Redesigning a minibinder against CinA

The target is the bacterial damage-inducible protein CinA.

Target sequence: MIDLIQEIGDNLKSQNMMISTAESLTGGLLSSKFCEIPGSSEWFAGGMICYKNEIKEMLGVEKSFIETNGVVNCKTAYALAKNIALKFNTEIGVSLTGIAGPSTDLKNTPIGTVHIGFYSEEDSECRKFCFSGTRNQIREKSVKEAINMILNKIK

Starting binder sequence: VDYKRIRAKVFGVIRRMRDEYGLDADHPDIVALRRKLRRLRKLLFRQKQVEKRIAEAGGEDEELLEELEELEEEIEEAEEEVEELIEELRQ

Here is the predicted structure of the unmutated complex.
Amino acid sequence: MIDLIQEIGDNLKSQNMMISTAESLTGGLLSSKFCEIPGSSEWFAGGMICYKNEIKEMLGVEKSFIETNGVVNCKTAYALAKNIALKFNTEIGVSLTGIAGPSTDLKNTPIGTVHIGFYSEEDSECRKFCFSGTRNQIREKSVKEAINMILNKIK
Amino acid sequence: VDYKRIRAKVFGVIRRMRDEYGLDADHPDIVALRRKLRRLRKLLFRQKQVEKRIAEAGGEDEELLEELEELEEEIEEAEEEVEELIEELRQ
């Protein structure tokens, strides 16, 4: 894990790029992993823990959209990733939203459903994952897949 | 080229446009600043790649040396374009 994060940092630095994060279900775990790397401030700008819906609204997810569609979907993941990048002035934004359990949302989204958004001006992607495991295992798997997704996009 | 200084100036201007003038990220001048900074960033990365290839070839590949000279001209132009827009928007 730490070697992959070091590789992210090396690639971002070599390209003069910065990354920011918008984390819901992971509660800052991805950001914490970035901070484990000495010198990570050279490539990681920071992020927001957009845990409650009101914070997602601050990041540009329309309240009416949330009321109709919930927050576990690709439109939400994309909006969070794009708007964190614009807000923090970074070339790249990454977002995670999903259901870690043991409870689920009003739409009965399967526990372990996670959407990870990647944004840059040239390239964007949202990927849906369905993880198994405990609450914390789902959060950890989400971070692992976000790291893999970031590496595949910047290499 | 001092890319970090130019980047800081670009985002300083963008931050002022948002905070003092209430302009959003879709404003044409903000989009233009981001686009021009991105072009400069990509040219600088390409320059590093060409310099690495020249070193691997022992400094004797004339096509790579010509490519580097062309990149240096493009970088100068891109830097001037960014700096000119910064100065225009600071007025």

All structures and effects described here come from computation rather than experiment.

The first candidate makes the binder substitutions R41F and F45Q, and the calculation strongly disfavors it. In the starting design, these helix 2 residues cover neighboring patches of the target, R41 at Q15, N16 and M17, and F45 at S14 and Q15. The binder now sits differently, with F41 against target E122 and D123 and Q45 lacking a stable partner. The original pair may help set its orientation. The starting design remains the current lead.

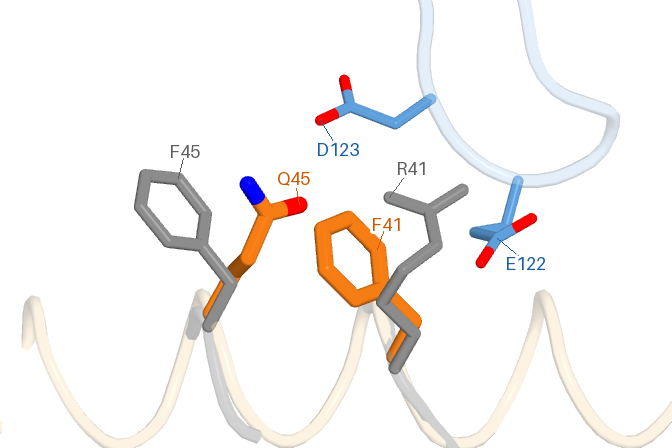
R41F and F45Q near target E122 and D123, with the old binder laid onto the new pose, old side chains gray, new ones orange and target residues blue. The close-ups each come from a single predicted structure, whose polar contacts are dashed; the discussion ignores those that don't recur across predictions.

R7G with F45L is also strongly disfavored. From helix 1, R7 rests against target M18, hydrogen-bonds to the N89 backbone and forms a salt bridge with E91. Glycine has no side chain to do any of this and tends to loosen helices, while leucine offers less surface than F45. No reliable complex emerges, and either change could contribute.

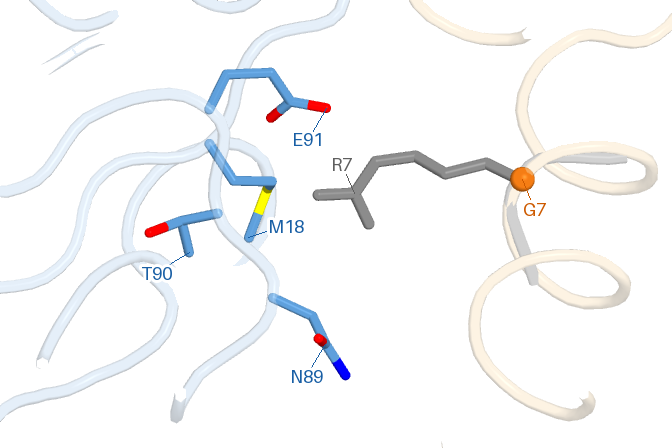
R7G laid onto the earlier pose, near target M18, N89, T90 and E91.

Combining F11M, R18K and F45M gives a candidate the calculation disfavors. M11 keeps the contact with target N89, K18 hydrogen-bonds to the target L86 backbone where arginine only grazed the surface, and binder R41 gains a salt bridge to target E122. M45, however, keeps target Q15 but loses S14. The new polar contacts may not repay the exchange of two rigid rings for flexible chains.

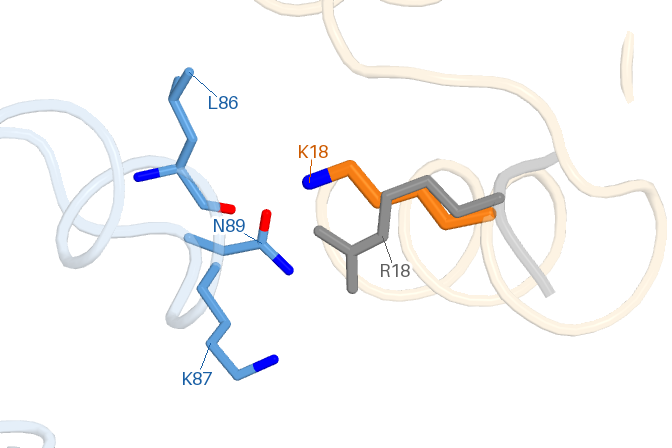
R18K beside target L86, K87 and N89.

The pair D26E and I30A is favored by the calculation. In a binder loop, D26 has no lasting contact with the target, whereas glutamate, one methylene longer, forms a salt bridge with target K82. Position 30 in helix 2 engages the target neither before nor after. The added reach is a plausible explanation, though the substitutions are not tested separately. Both are carried forward in the current lead.

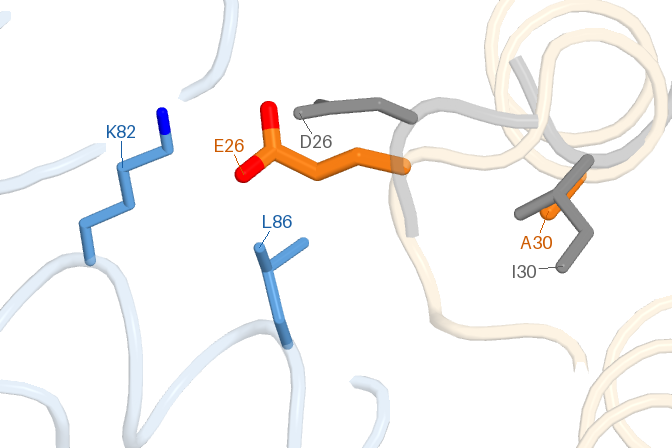
D26E and I30A, with target K82 and L86.

With Y3F and F11L, the design is disfavored. Position 3 still lies against target N16, and position 11 against target N89, so the contacts alone do not explain the result. Losing the hydroxyl at one site or the flat ring at the other may make a poorer match to these polar amides.

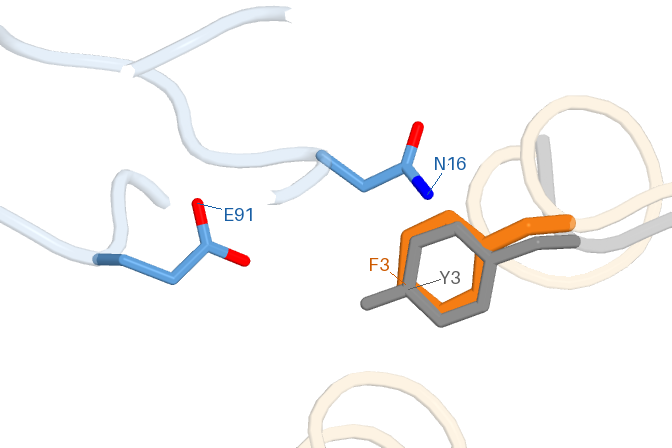
Y3F beside target N16 and E91.

A candidate carrying R7S, R38Y and F45L is heavily disfavored. The short S7 only brushes target E91, giving up the arginine's interactions. Y38 lies against target E122 and hydrogen-bonds to it, but the salt bridge to E121 is gone. L45 loses target S14, and binder R41 slips off target Q15. Removing two positive charges that face glutamates probably accounts for part of the cost.

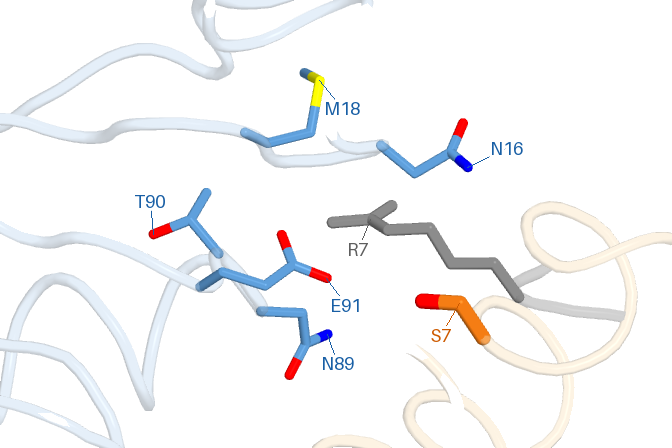
R7S with target N16, M18, N89, T90 and E91.

R16F together with F45Y is neither favored nor disfavored. Binder position 16 has no consistent target partner with either side chain, and Y45 covers target S14 and Q15 just as phenylalanine does. This patch appears to accept a hydroxyl on the ring. The current lead is unchanged.

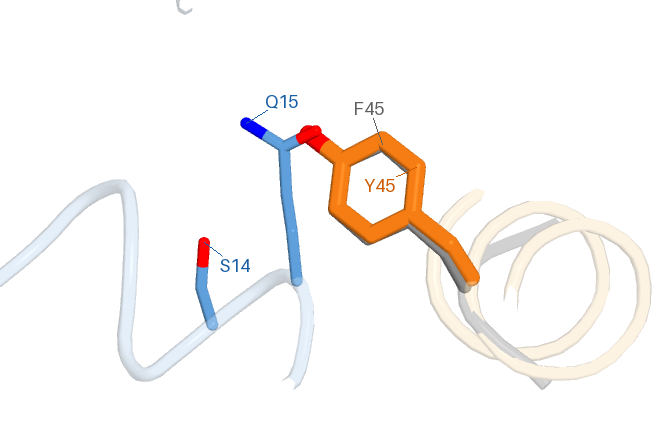
F45Y beside target S14 and Q15.

Next come F11Y, L44V and K48Y, which the calculation favors. Y11 stays against target N89, and V44 lightly touches target N16 where leucine had no stable contact. Y48 lies against target S14, replacing the lysine's hydrogen bond to that backbone. Elsewhere, binder R34 gains packing against target E121. Tyrosine, a broad ring with a polar tip, may suit these polar surfaces, but no single substitution can take the credit. All three join D26E and I30A in the current lead.

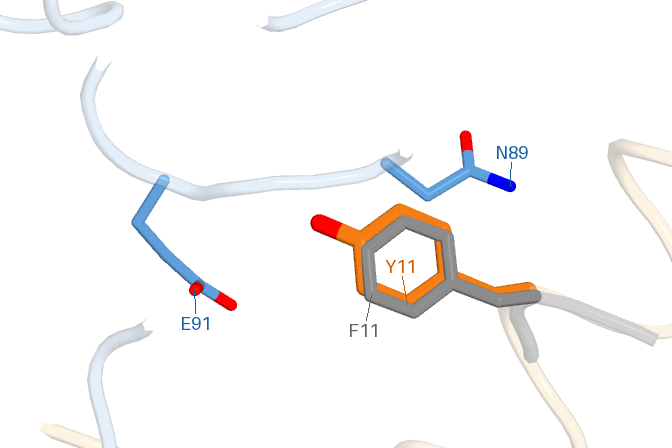
F11Y beside target N89 and E91.

The combination of R7L, R38K and R41G is strongly disfavored, and the binder cannot be placed with confidence. Leucine cannot reproduce R7's polar bonds to target N89 and E91, and glycine removes the side chain spanning target Q15 to M17. Lysine keeps a positive charge for target E121 and E122, but its own effect cannot be read in this company.

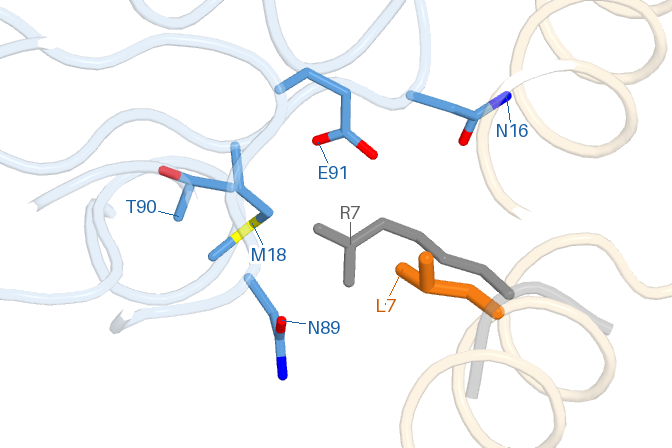
R7L laid onto the earlier pose, near target N16, M18, N89, T90 and E91.

Pairing R38M with F45Y is sharply disfavored too, leaving no dependable model of the complex. In the current lead, R38 forms salt bridges with target E121 and E122, which uncharged methionine cannot do. Since F45Y was tolerated earlier, the lost arginine is the likelier cause.

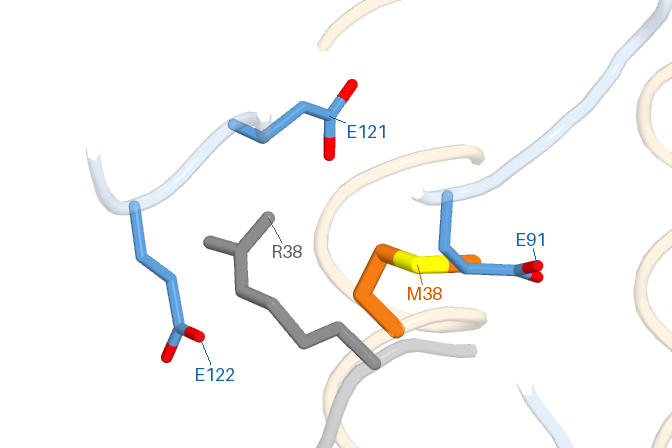
R38M laid onto the earlier pose, near target E91, E121 and E122.

Given Y3H, Y11W and E26H, the calculation strongly disfavors the design and settles on no convincing arrangement. E26 had paired with target K82 and leaned on L86, and a mostly neutral histidine is a poor replacement for that charge. The smaller ring facing target N16 and the bulkier one facing N89 may add to the loss.

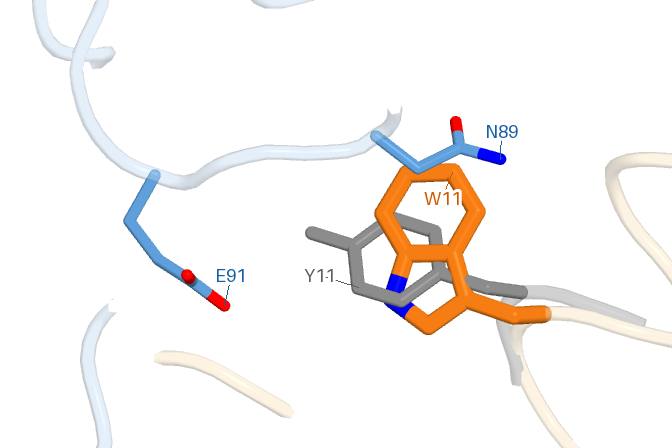
Y11W laid onto the earlier pose, near target N89 and E91.

V1M with E73A is strongly disfavored, again without a trustworthy complex. Neither V1 at the binder's N-terminus nor E73 in helix 3 has a persistent target contact, so the interface does not explain this outcome. That is a reason for caution in interpreting other candidates whose placement is uncertain.

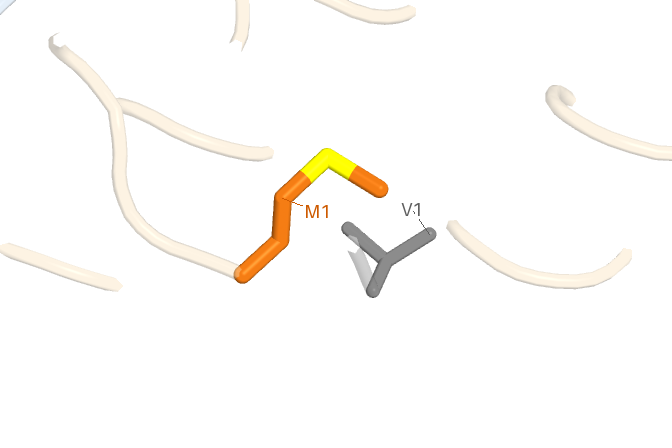
V1M laid onto the earlier pose, with no target residue close enough to draw.

The candidate with Y3H, R35A and K42E is heavily disfavored, and its position on the target is unresolved. In the current lead, Y3 rests on target N16, R35 skims E121, and K42 forms a salt bridge with E122. Reversing the charge at position 42 would set one glutamate against another. That repulsion is a reasonable suspect, although the other substitutions may also matter.

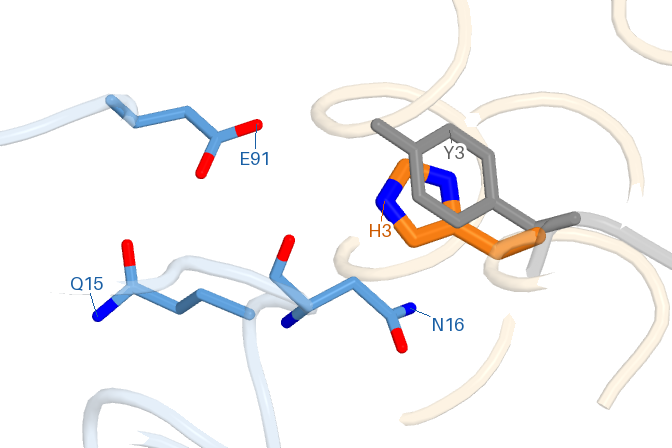
Y3H laid onto the earlier pose, near target Q15, N16 and E91.

F45Y and R53A leave the calculation essentially indifferent. Tyrosine again preserves the packing against target S14 and Q15, and binder position 53 holds no regular contact as arginine or alanine. This supports the idea that either ring serves at position 45. Neither substitution is kept.

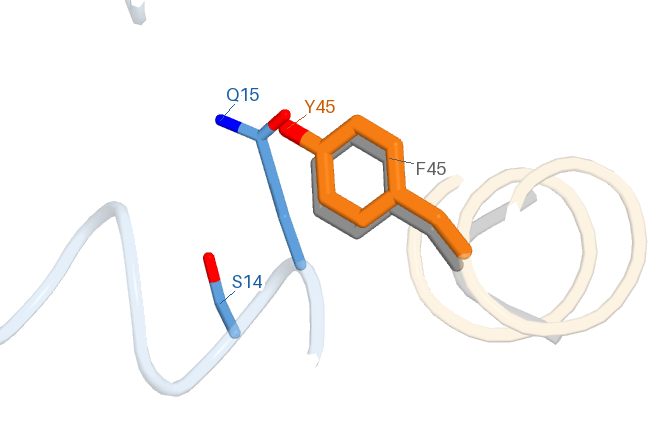
F45Y with target S14 and Q15.

A25P combined with R38M is strongly disfavored by the calculation, with no reliable binding geometry. Proline could reshape the loop where A25 meets target L86, and methionine again removes the charge facing target E121 and E122. Both candidates containing R38M fare badly, which points toward the arginine without isolating it.

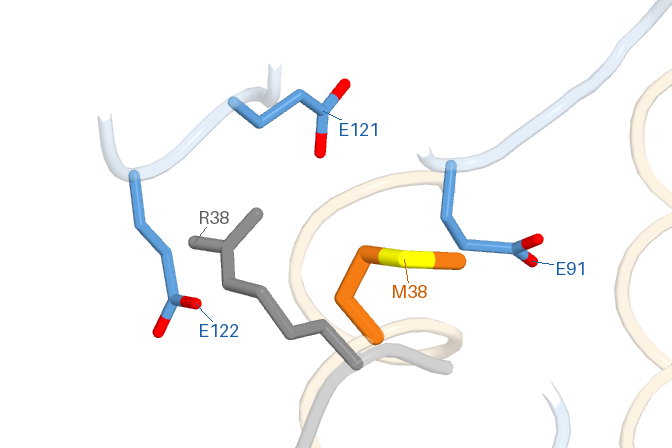
R38M superposed on the earlier pose, beside target E91, E121 and E122.

The best design overall is the current lead, which carries D26E, I30A, F11Y, L44V and K48Y. It is favored over the starting design, and its interface is predicted with confidence.

Final binder sequence: VDYKRIRAKVYGVIRRMRDEYGLDAEHPDAVALRRKLRRLRKLVFRQYQVEKRIAEAGGEDEELLEELEELEEEIEEAEEEVEELIEELRQ

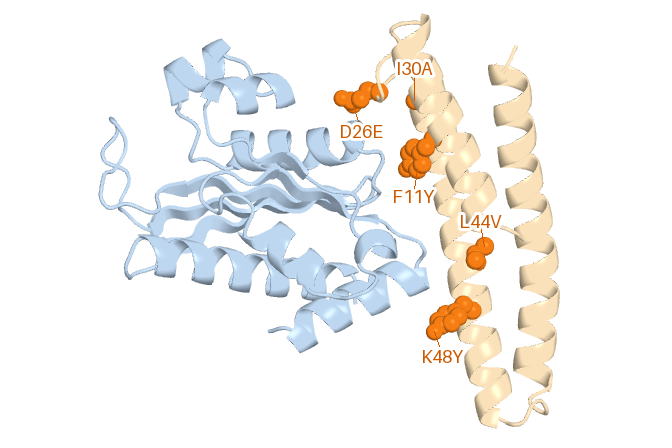
The final complex, with the target pale blue, the binder pale orange and side chains that differ from the start as orange spheres.

Against this face of CinA, the predictions favor long charged side chains matched to the target's charges. Binder R7 reaches target E91 while engaging M18 and the N89 backbone. Binder R34, R38 and K42 meet the acidic target pair E121 and E122, and a glutamate at binder position 26 reaches target K82.

Around these salt bridges, the predictions favor broad packing: binder Y3 on target N16, Y11 on N89, Y48 on S14, and phenylalanine or tyrosine at position 45 on S14 and Q15. The binder's long R41 spans target Q15 to M17, and its small A25 sits against target L86. Because substitutions come in groups, these individual preferences are inferences. The predictions argue against shortening or neutralizing the arginines at binder positions 7, 38 and 41, placing an acid at 42, or trading the rings at 11 and 45 for nonaromatic side chains.